# Recognizing a Trp-rich protein with a helical minibinder

A surface that mixes hydrocarbon, charged groups and exposed backbone poses a chemical problem: a partner must cover the nonpolar parts while compensating any polar group it takes away from water. Here the surface was formed by strands and loops of a TIGR02450 family Trp-rich protein from Pseudomonadota, and the partner was an 86-residue minibinder.

Target sequence: MASKTCEAAVTSISPAVRFAQSNRVSPKKLLLSKWTAVQPERKEKHFLVTKVFEPEIVGQAIVEIELEAAMTGRKVCMPWRELKSRERWRQGWL

Starting binder: QPLSAEEAAKVYARIYKQSSPKIKKRIVKKAAKFKDDYPPDFIAAFYQAMLKIAKKNPDDKEAKKFIKAFEKEVKKDPELAKYLNQ

Predicted complex (target, then binder):
Amino acid sequence: MASKTCEAAVTSISPAVRFAQSNRVSPKKLLLSKWTAVQPERKEKHFLVTKVFEPEIVGQAIVEIELEAAMTGRKVCMPWRELKSRERWRQGWL
Amino acid sequence: QPLSAEEAAKVYARIYKQSSPKIKKRIVKKAAKFKDDYPPDFIAAFYQAMLKIAKKNPDDKEAKKFIKAFEKEVKKDPELAKYLNQ
Repeated sequence: MASKTCEAAVTSISPAVRFAQSNRVSPKKLLLSKWTAVQPERKEKHFLVTKVFEPEIVGQAIVEIELEAAMTGRKVCMPWRELKSRERWRQGWL
Repeated sequence: QPLSAEEAAKVYARIYKQSSPKIKKRIVKKAAKFKDDYPPDFIAAFYQAMLKIAKKNPDDKEAKKFIKAFEKEVKKDPELAKYLNQ
């Protein structure tokens, strides 16, 4: 079965975020969690985590997740650590 | 602007319909707790969406499971019962 196609997203955490607070994020609690983009693009403000990608090798940490835009259904893959940035994300549908 | 309860329920129903059985089960399990992060108006709207899904897809076990759980909970919770007539 072919891999699910996701639009590329910014995959790095900005190192220049010096004064931004961090969201408390646990990868085991991410599935079906609700998120708000602080600076919406394409009129996509609200997102839901729809997939948490399990590592292929036992013992490796979870790296990537899939979010779905609530209004459009567009899927975005990113490192889960991106959700820690309060400059970019808030928890909940605000 | 936050999503309304009705809008949020429609989003979860859409995601439910496109989801694997594993994810469907998780959606239903979270909603069936009734007291966690889901206010009564969301749960009632989600119930209406699950009724439609079960009507169109009689083999959908998770939708039927949620419907049964909600109807049982309504018998115990008068505040929740007021949403049945929407």

All structures and binding effects described here were predicted by computation, and none was measured. Each candidate was made from, and compared with, the parent sequence, meaning the best design up to that point.

## The first two helices

The first candidate combined p.Val11Ile and p.Ile27Leu and was far less likely to bind, by the model. Binder Val11 had rested against target Ala70 and Trp93, and binder Ile27 against target Leu32. The candidate could not be placed reliably, so the effects of added bulk and altered branching could not be separated.

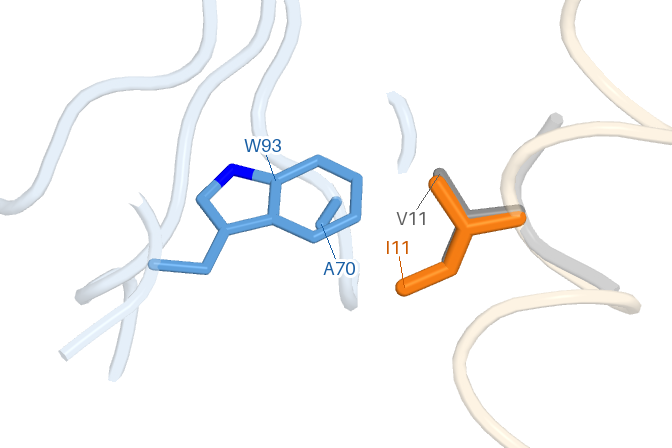
The p.Val11Ile mutation, overlaid on the parent's pose beside target Ala70 and Trp93, with the old side chain gray, the new one orange and target residues blue. These views use one predicted model apiece and draw its polar contacts as dashes; the discussion ignores those that don't recur across predictions.

With p.Gln18Arg and p.Arg26Leu, predicted binding became more likely, and both were carried forward. On the binder's first helix, Gln18 had hydrogen-bonded to target Glu68. Arginine made this a salt bridge, plausibly a stronger pairing despite the like charge of target Lys75 nearby. On the second helix, Leu26 touched target Leu31 and Leu32, where arginine had reached only Leu31.

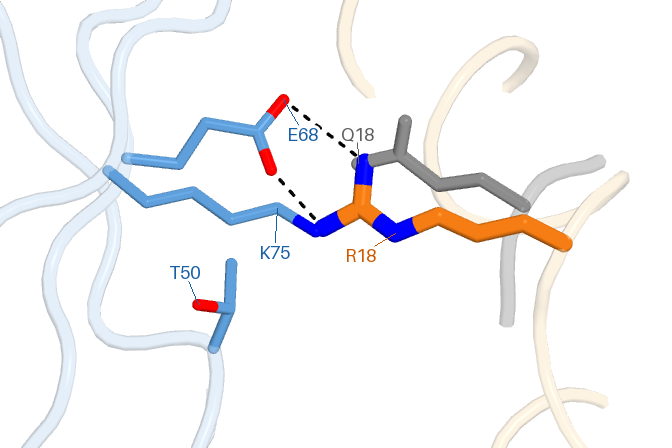
The p.Gln18Arg mutation with target Thr50, Glu68 and Lys75.

The reversion p.Leu26Arg, together with p.Asp36Ser, left the modelled likelihood about the same and was not kept. Binder Arg26 now reached both target leucines, while position 36 made no stable contact. This suggested that the preceding gain owed more to binder Arg18.

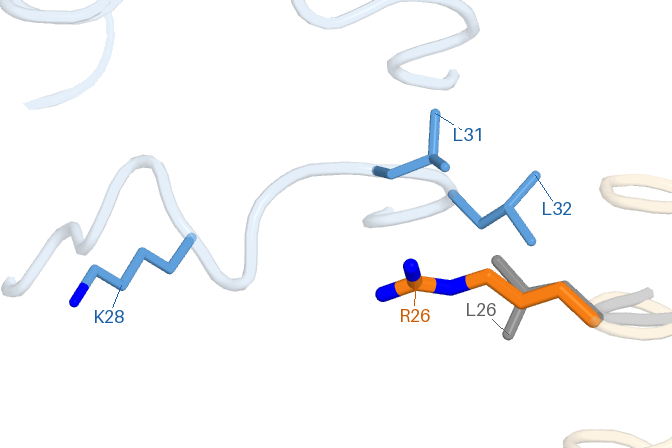
The p.Leu26Arg mutation with target Lys28, Leu31 and Leu32.

A candidate bearing p.Ile15Arg and p.Ile23Glu was much less likely to bind in the model. Binder Ile15 had lain against target Leu48, and binder Ile23 had grazed target Leu31. No dependable complex emerged, perhaps because charges were costly beside these nonpolar groups.

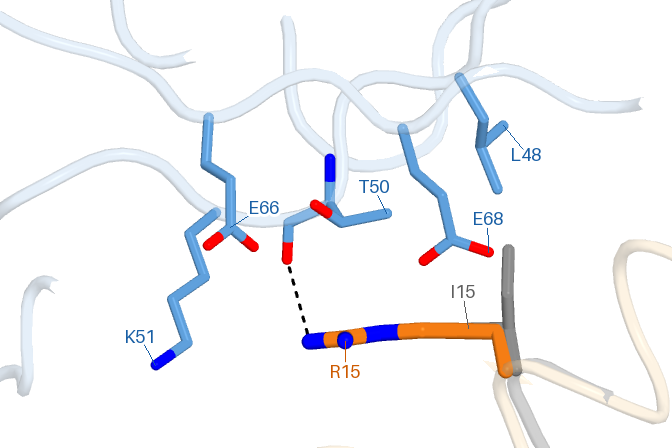
The p.Ile15Arg mutation with target Leu48, Thr50, Lys51, Glu66 and Glu68.

## The amino terminus and the face of helix 1

The model rated p.Gln1Gly with p.Glu7Asp more likely to bind, and this pair entered the parent sequence. Before and after, binder residue 1 only brushed target Lys45, His46 and Leu94, and binder residue 7 brushed target Met71. The contacts did not explain the gain.

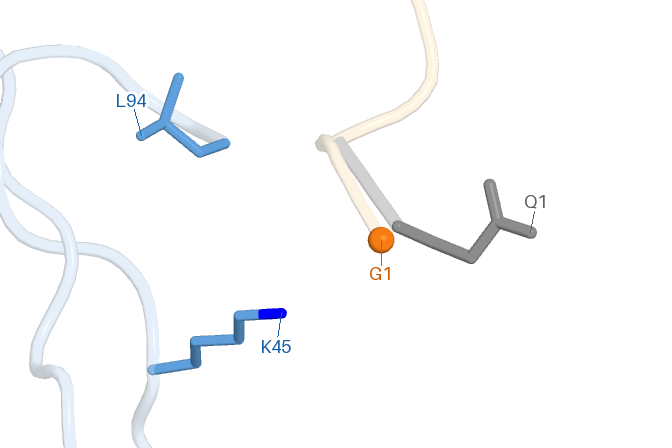
The p.Gln1Gly mutation with target Lys45 and Leu94.

Introducing p.Arg18Trp and p.Tyr38Arg made binding far less likely by prediction. Binder Trp18 lost the salt bridge to target Glu68 and found no lasting contact. Binder Tyr38, a loop residue that had skimmed target Lys34 and Trp93, became a positive charge near that lysine. Both electrostatic changes probably hurt, outweighing new contacts from binder Ile15 to target Thr50 and Glu68.

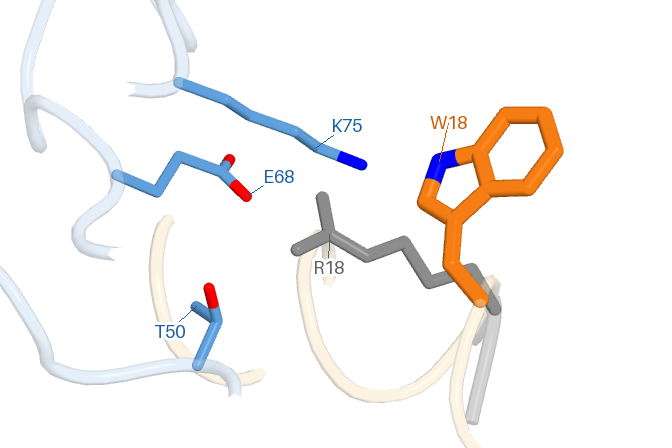
The p.Arg18Trp mutation with target Thr50, Glu68 and Lys75.

For p.Leu3Ile with p.Val11Trp, the computed likelihood of binding fell steeply. Binder Trp11 kept target Ala70 and Trp93, spread onto Phe47, Leu48, Glu68 and Ala69, and hydrogen-bonded to Glu68. However, binder residue 3 lost target His46 and Met71, retaining only Trp93. Binder Pro2 also left target Leu94, and binder Arg14 lost its hydrogen bond to the target's Ala70 backbone. The large ring may have won its contacts by displacing its neighbours.

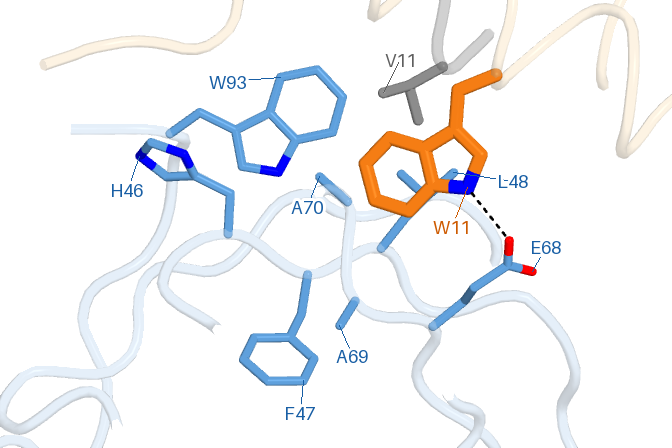
The p.Val11Trp mutation with target His46, Phe47, Leu48, Glu68, Ala69, Ala70 and Trp93.

The combination of p.Pro2Met, p.Ala8Val and p.Ile27Thr was less likely to bind, according to the model. Binder residues 2 and 8 still met target Leu94 and Trp93, respectively, but the smaller, more polar Thr27 scarcely reached target Leu32. Weaker packing there was one possible cause, as were the loss of proline's rigidity and crowding at position 8.

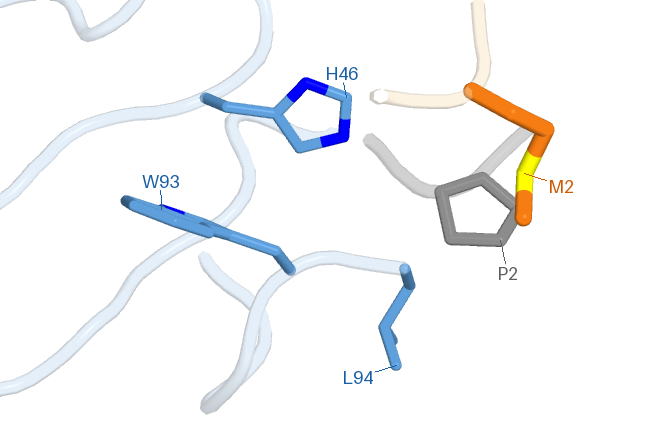
The p.Pro2Met mutation with target His46, Trp93 and Leu94.

Pairing p.Ile27Val with p.Ile67Val made no appreciable difference to the prediction, and the parent sequence stood. Binder Val27 maintained the contact with target Leu32, suggesting that a shorter side chain sufficed if it stayed nonpolar. Binder position 67, in the fourth helix, had no steady partner on the target.

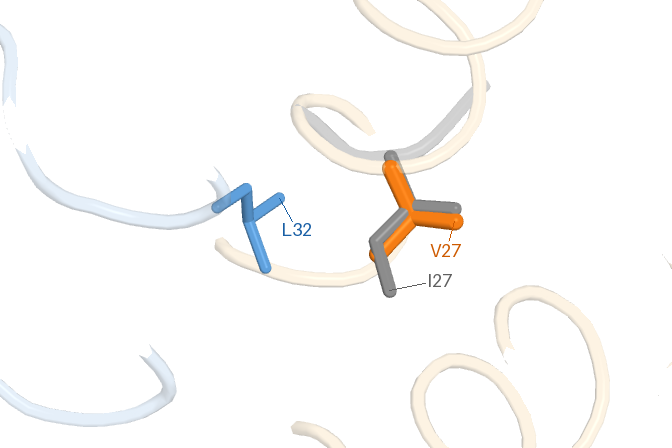
The p.Ile27Val mutation with target Leu32.

## Around the target's Ala70 backbone

The mutations p.Val11Thr, p.Ile15Val and p.Phe34Ala gave a candidate more likely to bind, by the model, and all were retained. Threonine resembles valine in shape but carries a hydroxyl, and binder Thr11 preserved the contacts with target Ala70 and Trp93 while hydrogen-bonding to the Ala70 backbone. Binder residue 15 moved from target Leu48 to Thr50, and binder residue 34 remained uninvolved.

Elsewhere, binder Leu3 gained contact with target Ala70 and a backbone-to-backbone hydrogen bond with Trp93. Binder Arg14 bonded to the target's Ala69 backbone, although binder Leu26 lost target Leu31. The first helix appeared better seated, but no single mutation could be credited.

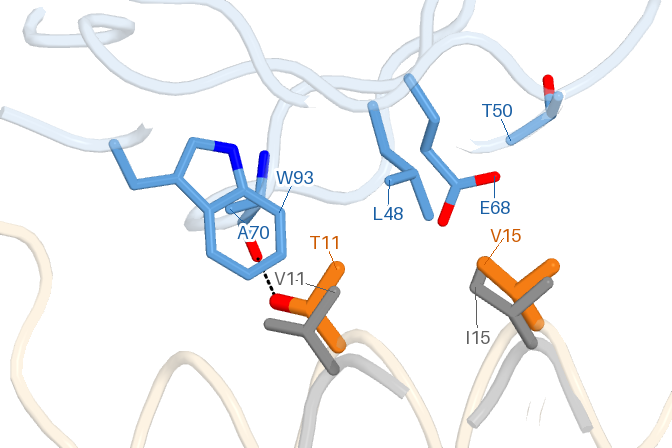
The p.Val11Thr and p.Ile15Val mutations with target Leu48, Thr50, Glu68, Ala70 and Trp93.

Binding was predicted to be less likely after p.Thr11Ser and p.Lys30Gln. Binder Ser11 still touched target Ala70 but lost the hydrogen bond and the Trp93 contact, and binder Leu3 lost its backbone bond to Trp93. Threonine's methyl group may have helped to position the hydroxyl. Binder Gln30 stayed against target Leu32 and added a hydrogen bond to its backbone. Neither this nor new contacts from binder Arg14 to target Gly73 and binder Tyr38 to target Lys34 compensated.

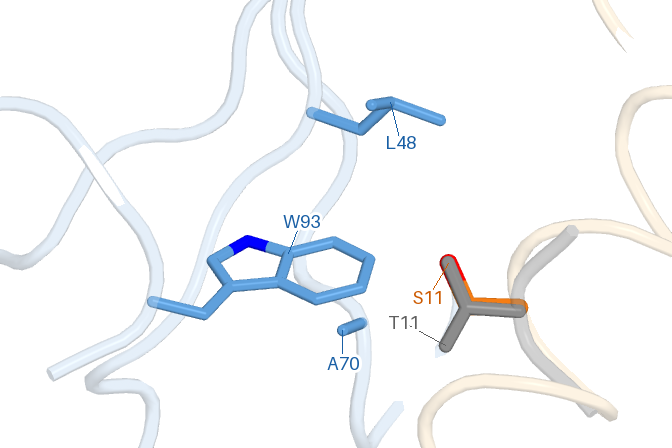
The p.Thr11Ser mutation with target Leu48, Ala70 and Trp93.

A candidate with p.Ser19Ala and p.Glu71Lys was about as likely to bind as its parent, by the model, and was set aside. Neither binder position, one in a loop and one in the fourth helix, engaged the target consistently. Binder Leu26 regained target Leu31 without evident benefit.

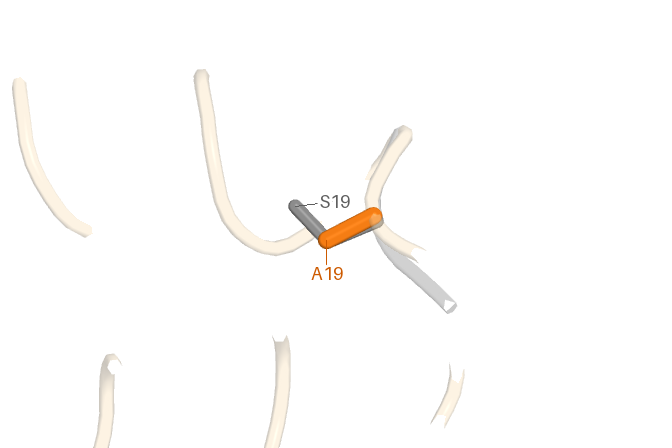
The p.Ser19Ala mutation, with no target residue near enough to be drawn.

Combining p.Arg14Met and p.Val15Ile sharply lowered the modelled likelihood of binding. Binder Arg14 had formed a salt bridge with target Glu68 and hydrogen bonds to the backbone of Ala69 and Ala70. Methionine, lacking both charge and side-chain donors, kept none of these. Binder Ile15 returned from target Thr50 to Leu48. Since earlier parents had carried that isoleucine, losing arginine was the likelier cause.

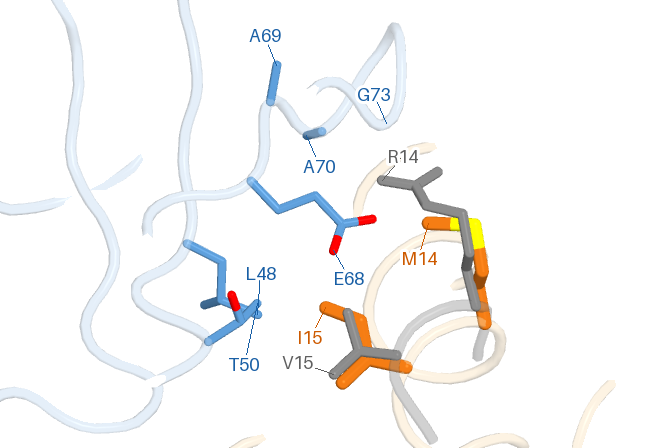
The p.Arg14Met and p.Val15Ile mutations with target Leu48, Thr50, Glu68, Ala69, Ala70 and Gly73.

## The Leu32 and Trp93 patches

With p.Ile27Val and p.Lys30Glu, the predicted chance of binding was essentially unchanged, and neither was adopted. Both binder positions still touched target Leu32, so that contact seemed indifferent to the charge at position 30. Binder Leu26 lost target Leu32, and binder Leu3 its backbone bond to target Trp93, at no clear net cost.

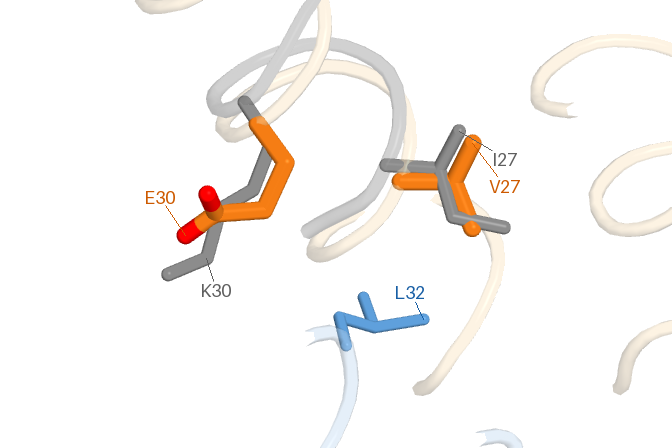
The p.Lys30Glu and p.Ile27Val mutations with target Leu32.

The model judged p.Leu3His, p.Thr11Pro and p.Asp37Lys together far less likely to bind, and yielded no trustworthy arrangement. Binder Leu3 and Thr11 had both contacted target Ala70 and Trp93, whereas binder Asp37 had no regular partner. Histidine made position 3 more polar, and proline removed the hydroxyl at position 11 and may have distorted the helix.

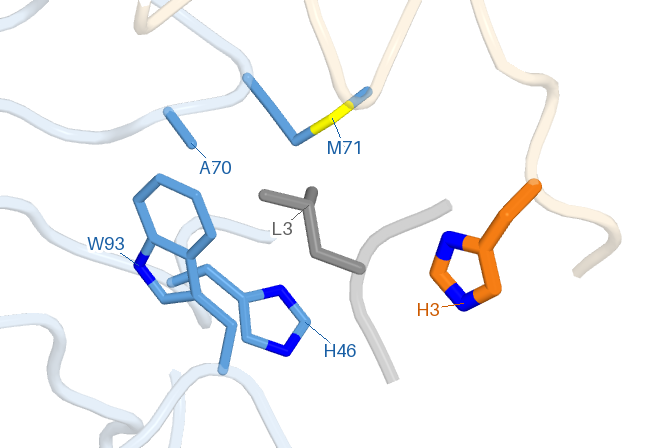
The p.Leu3His mutation, overlaid on the parent's pose with target His46, Ala70, Met71 and Trp93.

When p.Lys30Glu accompanied p.Met50Leu, the candidate was more likely to bind, by the model, and became the parent sequence. Binder Glu30 kept the contact with target Leu32, binder Leu26 lost it, and position 50 in the third helix made no steady target contact. These contacts left the gain unexplained. Because Glu30 had brought no gain alongside Val27, an effect of Leu50 on the binder's fold was possible but unproven.

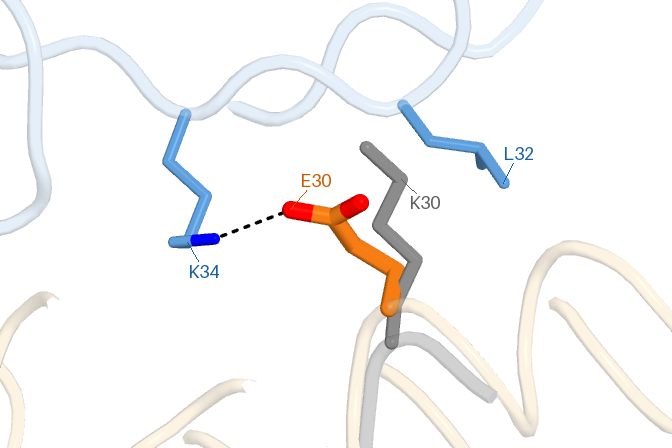
The p.Lys30Glu mutation with target Leu32 and Lys34.

## The interface as a whole

That candidate was the best overall, with a confidently predicted interface and a far higher modelled likelihood of binding than the start. It carried p.Gln1Gly, p.Glu7Asp, p.Val11Thr, p.Ile15Val, p.Gln18Arg, p.Arg26Leu, p.Lys30Glu, p.Phe34Ala and p.Met50Leu.

Final binder: GPLSAEDAAKTYARVYKRSSPKIKKLIVKEAAKAKDDYPPDFIAAFYQALLKIAKKNPDDKEAKKFIKAFEKEVKKDPELAKYLNQ

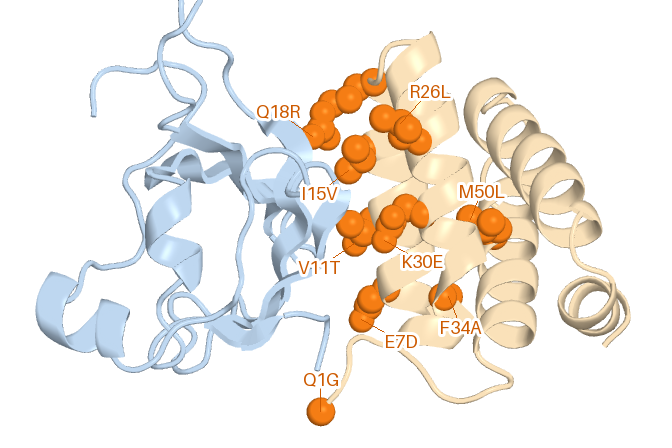
The whole final complex, with the target pale blue, the binder pale orange and side chains that differ from the start as orange spheres.

The predictions favored an interface carried mainly by the binder's amino terminus and first helix. Binder Leu3, Ala8, Thr11 and Tyr12 covered target Trp93, with Pro2 against target Leu94 and Val15 against target Thr50. Position 11 did best with a compact, branched side chain able to hydrogen-bond to the target's Ala70 backbone. Arginines at binder positions 14 and 18 paired with target Glu68, and Arg14 also bonded to the adjacent backbone. On the second helix, isoleucine or valine at position 27 suited target Leu32, position 30 accepted either charge, and Asp37 formed a salt bridge with target Lys34.

The predictions disfavored candidates that removed either arginine, replaced Leu3, enlarged or trimmed residue 11, put polar groups at binder positions 15, 23 or 27, or brought positive charge near target Lys34. These warnings all came from combined mutations, so each remained an inference.